The site on this DUF952 domain-containing protein from Waddlia chondrophila posed a mixed chemical problem. Charged side chains of both signs lay beside hydrophobic ones and exposed backbone, spread over helices, loops and a strand. A binder had to cover the nonpolar surface without leaving polar groups buried and unpaired.

The target sequence was: MRNKMTPQYLYKILPVENWKKSRGMDSAKLTDADQDFIHFAREDQLDRIVGKYWDKVPEYVILKIDIAKLPGKLIFEANPGGENKYYHLYGGSIPLEAVIESKIIKK

The starting binder, a nanobody of 114 residues, was: QVQLVESGGGLVQVGGSLRLSCVVSGSIDSLGIMGWYRQAPGKRREMVADILSGGDIFYAGSVKGRFTISRDNAKKTSYLQMNNVKPEDTGVYYCRLLASKSYWGQGTQVTVSS

In silico complex, binder last:
Amino acid sequence: MRNKMTPQYLYKILPVENWKKSRGMDSAKLTDADQDFIHFAREDQLDRIVGKYWDKVPEYVILKIDIAKLPGKLIFEANPGGENKYYHLYGGSIPLEAVIESKIIKK
Amino acid sequence: QVQLVESGGGLVQVGGSLRLSCVVSGSIDSLGIMGWYRQAPGKRREMVADILSGGDIFYAGSVKGRFTISRDNAKKTSYLQMNNVKPEDTGVYYCRLLASKSYWGQGTQVTVSS
């Protein structure tokens, strides 16, 4: 049942500078916000995340991630102190081979 | 075992064009990111361009607008079209396949002469 509900793709939003520095590496260069576990969004959560955290950021990138290529453990749970659930990746990374698409947003 | 073979290198005049090819041979479960890097004498290897499995492309600033990367997944091949070449484009060009691990070609020399 739970695997039927797990999406094939998840999304990661990064500052454009982090994404540019990631090209040429093996894995995406994350921010300090992902020190303990990596935060992902489902496609249907993107508008909320952009509105909450990225609304005043002039340029950022949205990465489409193939979760089949992610090492680590993916858990659907609330952020610390929050009520809405998101996918979190523990003990893993975002290998660049897992990044299917990228979309740079300029305001 | 996986092998990457570059071809198309050689001597090219400033402002000219050259097309590099990289063919992936051997058993591999899936293609990942195909890329091109270069190394001039006495310098570190630098990224030139890559193309993700989904088709998204990145270029180094020094080549953007002059070079074009493409891939043909059916032929397991990447291409680097080098137009309007400059002396600073001289170096050994390596193709890279990033999949379950990183694979590199042996390199092909590109020399830009006036």

Residues are numbered sequentially along each chain, without an antibody numbering scheme. All structures and outcomes were computed, and none was checked by experiment.

Initially, the binder's Met47, Leu52 and Phe58 lay against target Arg23, which formed salt bridges with binder Asp50 and Asp56. Binder Arg96 paired with target Asp26, and binder Ile33 rested on target Leu96. This design was the first lead against which swaps were judged.

## Candidate 1: Ile33 to Val

Ile33 to Val was made in the binder's CDR1, and the predicted outcome for binding was an improvement. Valine, one carbon smaller, still packed against target Leu96. Elsewhere, binder Leu52 reached target Trp19, while binder Asp56 and Arg96 gained hydrogen bonds involving target Arg23 and Gly24, respectively. The shorter side chain may have let the surfaces settle closer. This became the current lead.

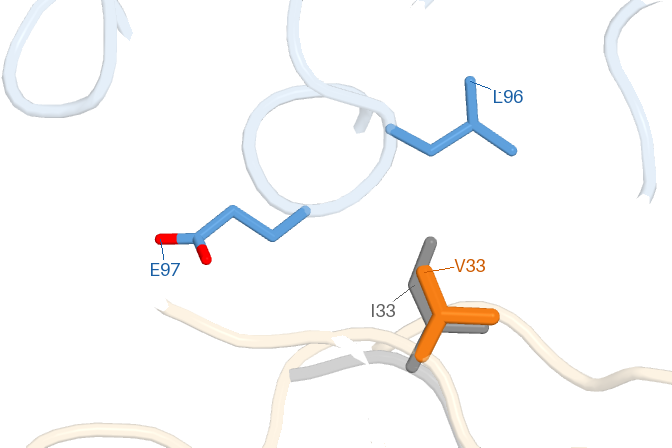
Ile33 to Val beside target Leu96 and Glu97, with the old side chain gray, the new one orange and target residues blue. Here and below, any dashes link polar atoms that lie close in one sampled model; some don't hold up in repeat predictions, and the text doesn't count them.

## Candidate 2: Ala99 to Lys

Carrying Ala99 to Lys in CDR3, the binder was predicted to bind less well than the current lead. Alanine had only grazed target Glu97. Although lysine could in principle pair with that acid, no reliable complex emerged, and so slight an original contact did not explain the loss.

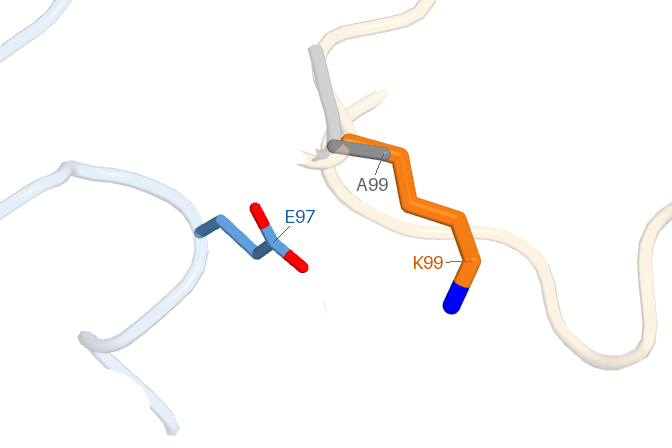
Ala99 to Lys near target Glu97.

## Candidate 3: Ser102 to Asn

The computed effect of the binder swap Ser102 to Asn, also in CDR3, was a large reduction in binding. Serine had made marginal contact with target Asp26, and the variant could not be placed with confidence. The bulkier amide might have disturbed the loop, but the contacts offered no clear cause.

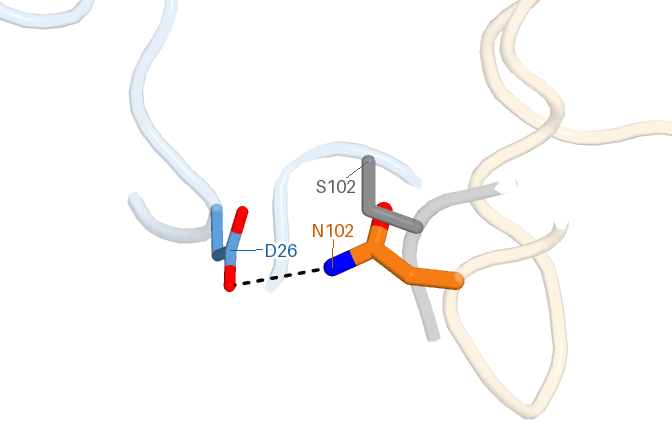
Ser102 to Asn near target Asp26.

## Candidate 4: Phe58 to Glu and Ser100 to Phe

The model suggested that Phe58 to Glu with Ser100 to Phe left affinity far lower than before. In CDR2, Phe58 had packed against target Arg23; in CDR3, the backbone of Ser100 had hydrogen-bonded to target Glu97. The variant had no dependable pose. Losing one ring or crowding in the other could have been responsible.

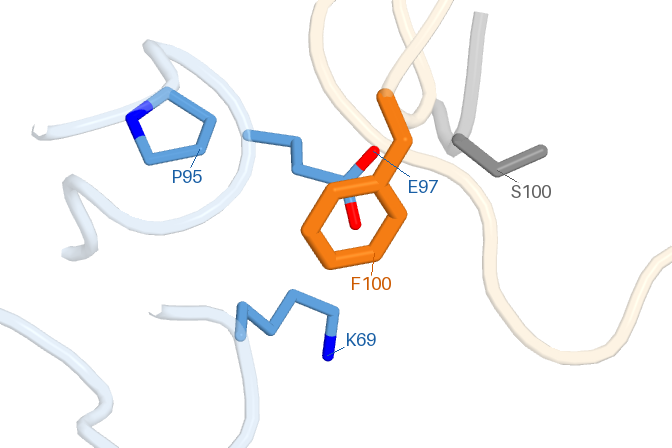
Ser100 to Phe, laid onto the earlier pose, with target Lys69, Pro95 and Glu97.

## Candidate 5: Ile57 to Thr and Ser100 to Gly

Were the binder to take on Ile57 to Thr and Ser100 to Gly, the predicted result would be a large improvement in binding. Position 57 in CDR2 still only brushed target Arg23, and glycine kept the backbone hydrogen bond to target Glu97. New contacts appeared elsewhere: binder Tyr37 packed against target Gly24, and binder Asp50 both packed against Arg23 and hydrogen-bonded to the Gly24 backbone. Glycine's flexibility may have eased the fit, but neither swap was tested alone. Both entered the current lead.

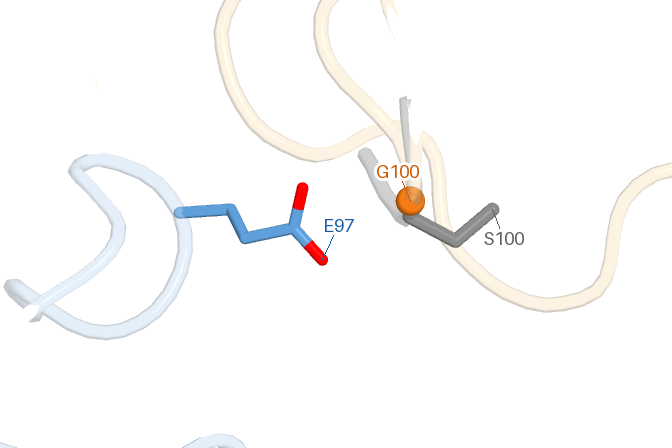
Ser100 to Gly beside target Glu97.

## Candidate 6: Val33 to Ile

The Val33 to Ile variant, set against the current lead, was a far weaker binder in the prediction. Valine had by now been packing against both Leu96 and Glu97 of the target, and restoring isoleucine left the pose uncertain. The starting design had accommodated isoleucine, so the revised interface apparently had less room for it.

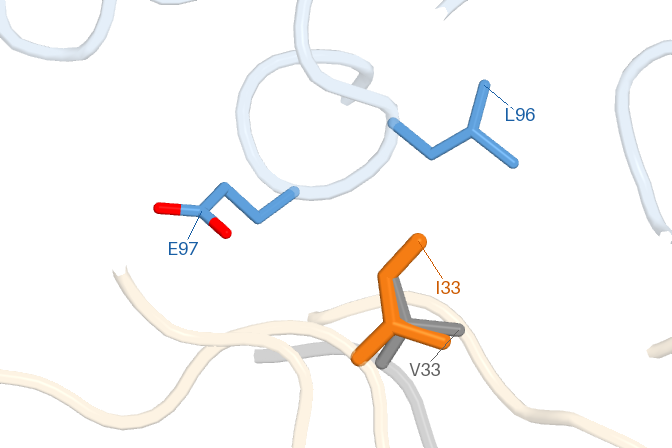
Val33 to Ile beside target Leu96 and Glu97.

## Candidate 7: Phe58 to Leu

Phe58 to Leu was introduced alone, and the computed outcome was a steep decline in binding. The ring had lain against target Lys20 and Arg23; with leucine, no convincing complex formed. An aromatic face can cover such long side chains and attract their positive charges, so hydrophobicity alone was probably insufficient.

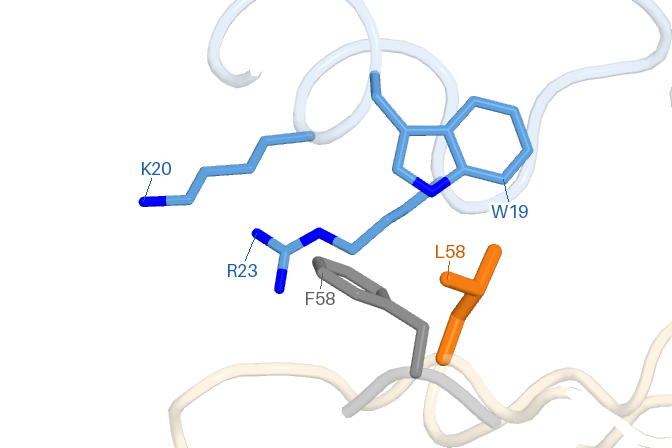
Phe58 to Leu with target Trp19, Lys20 and Arg23.

## Candidate 8: Asp50 to Glu

With Asp50 to Glu in CDR2, the binder was greatly impaired in predicted binding. Aspartate had packed against target Arg23, formed a salt bridge with it and hydrogen-bonded to the Gly24 backbone. Glutamate kept the charge but gave no reliable pose, suggesting that its extra methylene pushed the carboxylate out of position.

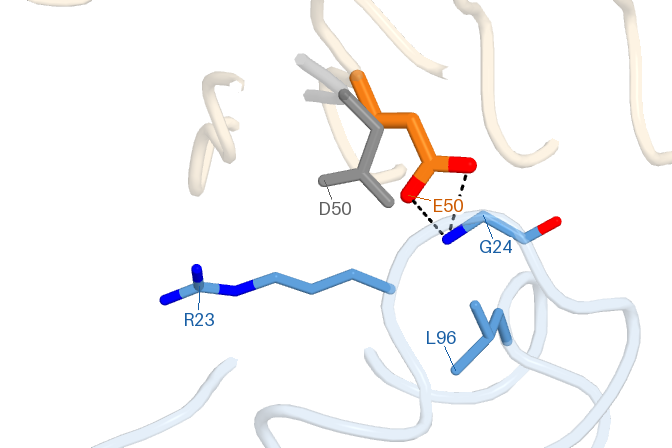
Asp50 to Glu with target Arg23, Gly24 and Leu96.

## Candidate 9: Arg96 to Phe

The effect of Arg96 to Phe in CDR3 was a large predicted reduction in binding. Arginine had formed a salt bridge with target Asp26 and hydrogen bonds to the backbone of Gly24 and Met25. Phenylalanine, which could supply neither, made no lasting contact. Binder Tyr37 and Asp50 also lost contacts with Gly24, as did binder Leu98 with Asp26. A new backbone hydrogen bond between binder Gly54 and target Ile100 evidently did not compensate.

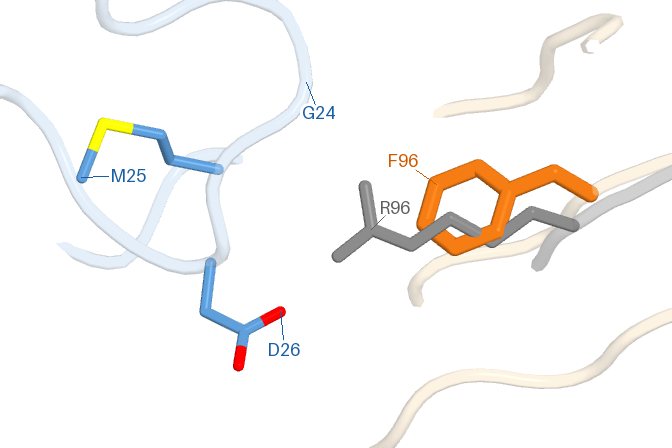
Arg96 to Phe with target Gly24, Met25 and Asp26.

## Candidate 10: Leu52 to Ala and Phe58 to Ile

Modelling indicated that Leu52 to Ala with Phe58 to Ile left affinity much lower. These CDR2 residues had covered target Trp19, Arg23 and Val99, and target Lys20 and Arg23, respectively. Both swaps removed nonpolar surface, plausibly explaining why no pose could be trusted, but their contributions could not be separated.

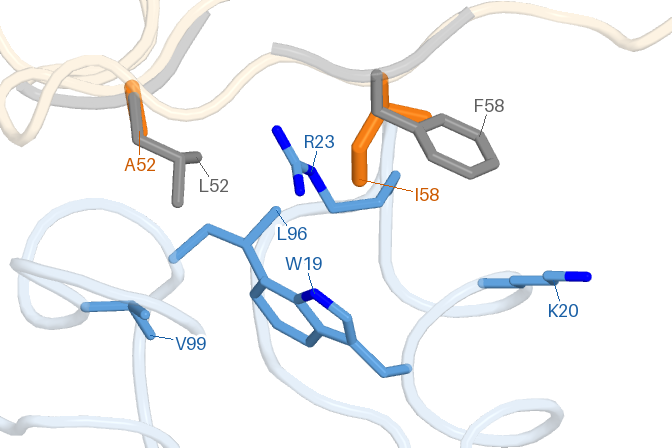
Leu52 to Ala and Phe58 to Ile, laid onto the earlier pose, with target Trp19, Lys20, Arg23, Leu96 and Val99.

## Candidate 11: Leu52 to Ser

Were the binder to adopt Leu52 to Ser alone, the expected result would be a large loss of binding. The variant found no settled position on the target. A small, polar serine presumably could not fill the space that leucine had occupied among target Trp19, Arg23 and Val99.

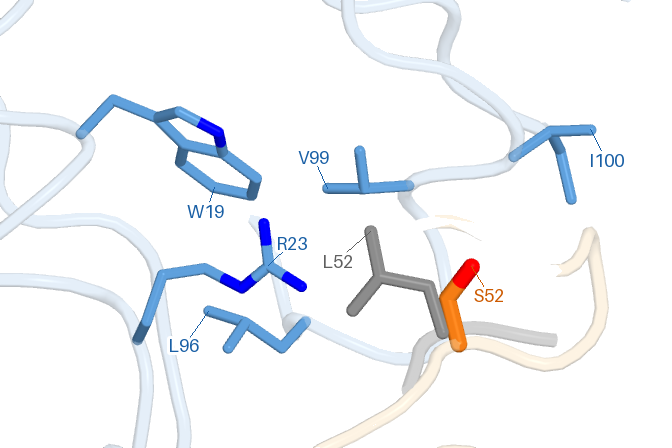
Leu52 to Ser, laid onto the earlier pose, with target Trp19, Arg23 and Val99.

## Candidate 12: Asp50 to Gly and Leu52 to Met

The variant combining Asp50 to Gly and Leu52 to Met was predicted to be a far weaker binder than the current lead. Glycine removed the carboxylate that had engaged target Arg23 and Gly24, while methionine replaced a branched side chain with a flexible one. The pose became unreliable. The missing acid could have sufficed, so methionine's own effect remained unknown.

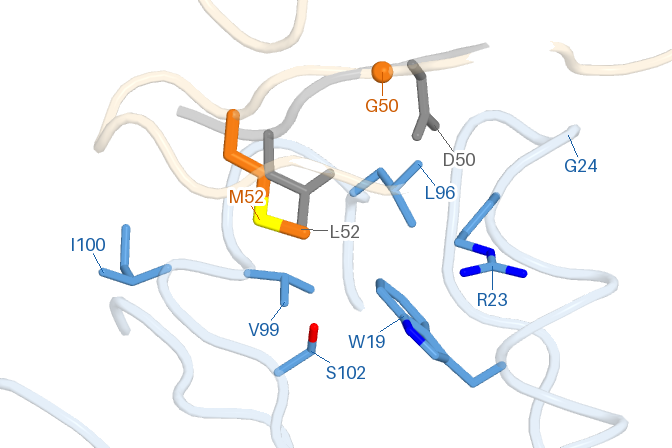
Asp50 to Gly and Leu52 to Met with target Trp19, Arg23, Gly24 and Val99.

## Candidate 13: Leu52 to Ile

Leu52 to Ile was made in the binder, and the modelled outcome for binding was an improvement. Isoleucine gave up packing on target Trp19 and Arg23, kept Val99 and reached Glu101. Nearby, binder Gly54 formed a backbone-to-backbone hydrogen bond with target Ile100. Shifting the branch while preserving bulk seemed to seat CDR2 better against the target's strand. This became the current lead.

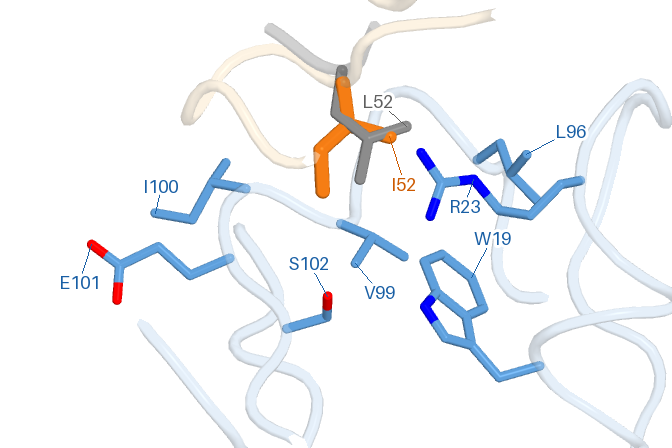
Leu52 to Ile with target Trp19, Arg23, Val99, Ile100 and Glu101.

## Candidate 14: Ile52 to Val and Asp56 to Asn

Carrying Ile52 to Val and Asp56 to Asn, the binder was severely impaired in computed binding. Valine merely skimmed target Arg23, Val99 and Ile100, and binder Val33 stopped packing on target Glu97. Asparagine still hydrogen-bonded to target Arg23 and Ser102, but lost the bond to the latter's backbone. Looser packing, the lost negative charge or both could have accounted for the decline.

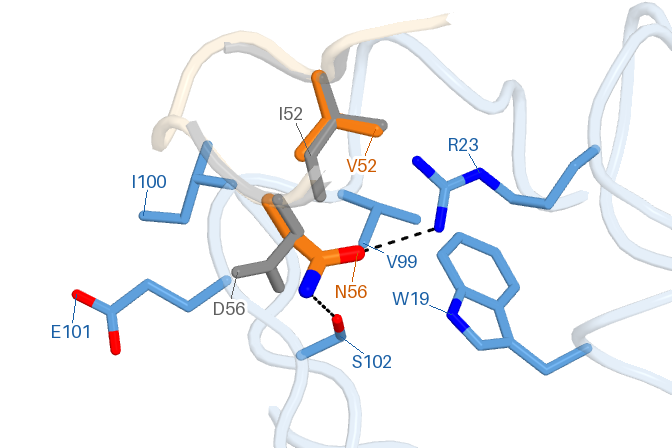
Ile52 to Val and Asp56 to Asn with target Arg23, Val99, Ile100, Glu101 and Ser102.

## Candidate 15: Ser30 to Asp and Leu98 to Ile

The predicted effect of Ser30 to Asp with Leu98 to Ile was roughly neutral. In CDR1, a hydrogen bond to target Lys69 became a salt bridge. In CDR3, packing on target Asp26 and Leu96 gave way to glancing contact with Met25 and Glu97, and binder Tyr37 and Asp50 lost their bonds to the target Gly24 backbone. The contacts alone did not explain why these losses cost so little. The current lead was retained.

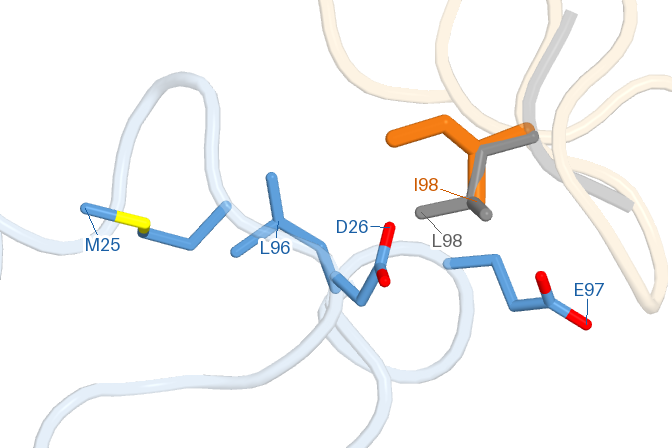
Leu98 to Ile with target Met25, Asp26, Leu96 and Glu97.

## Candidate 16: Ser30 to Asp

The model suggested that Ser30 to Asp alone left affinity about where it was. The salt bridge to target Lys69 formed again, perhaps gaining little more than it cost to shed water from the charges. It was therefore unlikely to have masked a large penalty from Leu98 to Ile. The swap was not kept.

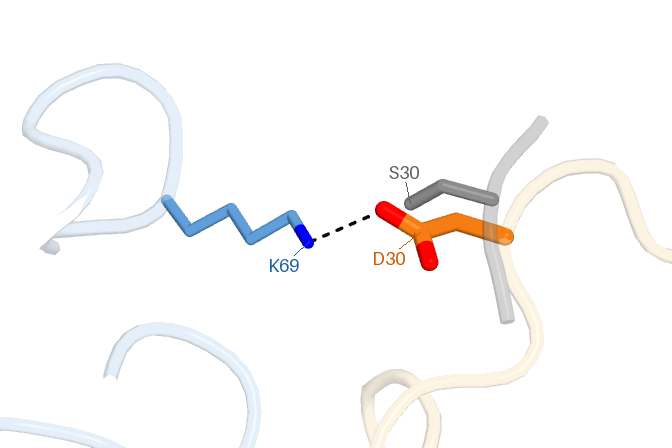
Ser30 to Asp beside target Lys69.

## Candidate 17: Ser30 to Ala

Were the binder to take on Ser30 to Ala, predicted binding would be essentially unchanged. Alanine lost the hydrogen bond and scarcely reached target Lys69. Since both strengthening and removing this polar pairing made little difference, it appeared peripheral. Serine stayed.

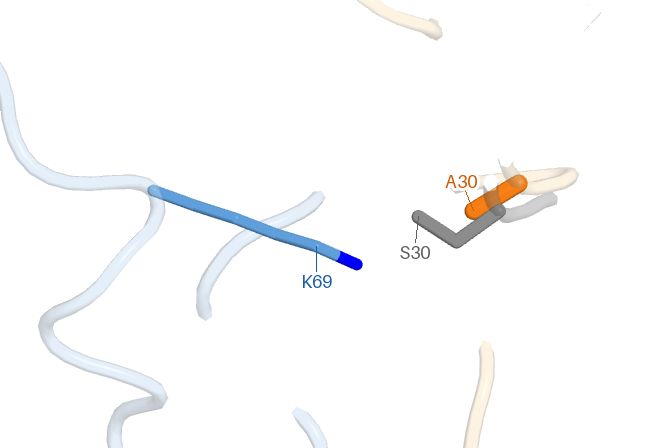
Ser30 to Ala beside target Lys69.

## What the predictions favored

The best design was candidate 13, carrying Ile33 to Val, Leu52 to Ile, Ile57 to Thr and Ser100 to Gly. It was predicted to bind far better than the starting design, with a confidently modelled interface.

Its sequence was: QVQLVESGGGLVQVGGSLRLSCVVSGSIDSLGVMGWYRQAPGKRREMVADIISGGDTFYAGSVKGRFTISRDNAKKTSYLQMNNVKPEDTGVYYCRLLAGKSYWGQGTQVTVSS

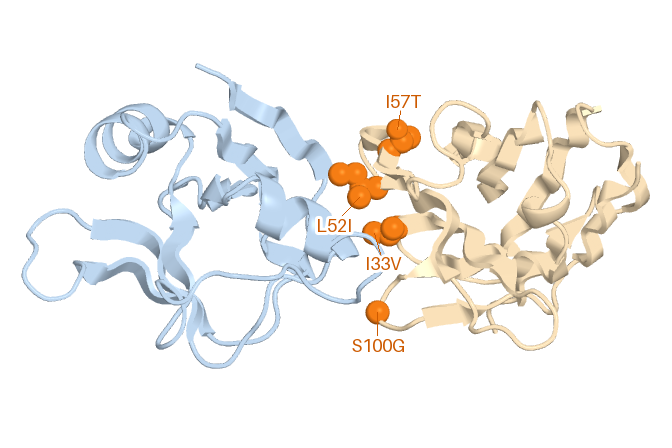
The whole final complex, with the target pale blue, the binder pale orange and side chains that differ from the start as orange spheres.

The predictions favored a binder built around the target's Arg23 to Asp26 loop. That meant a short acid at binder position 50 for Arg23 and the Gly24 backbone, an arginine at 96 for Asp26 and the neighboring backbone, and an aromatic ring at 58 over Lys20 and Arg23. Along the target's Leu96 to Ser102 stretch, they favored a compact valine at binder position 33 and isoleucine at 52, with backbone hydrogen bonds from Gly54 and Gly100. Gly100 was supported only together with Thr57, and Asp56 was challenged only in a double swap. Binder position 30 tolerated several chemistries, and position 98 appeared to accept isoleucine.

The changes to avoid, on these predictions, were lengthening the acid at 50, replacing the arginine at 96 with a ring, losing the ring at 58, shrinking 52, enlarging 33, and placing lysine at 99 or asparagine at 102. At the core of this site, the appropriate charge or hydrophobicity was favored only when length and shape also fitted.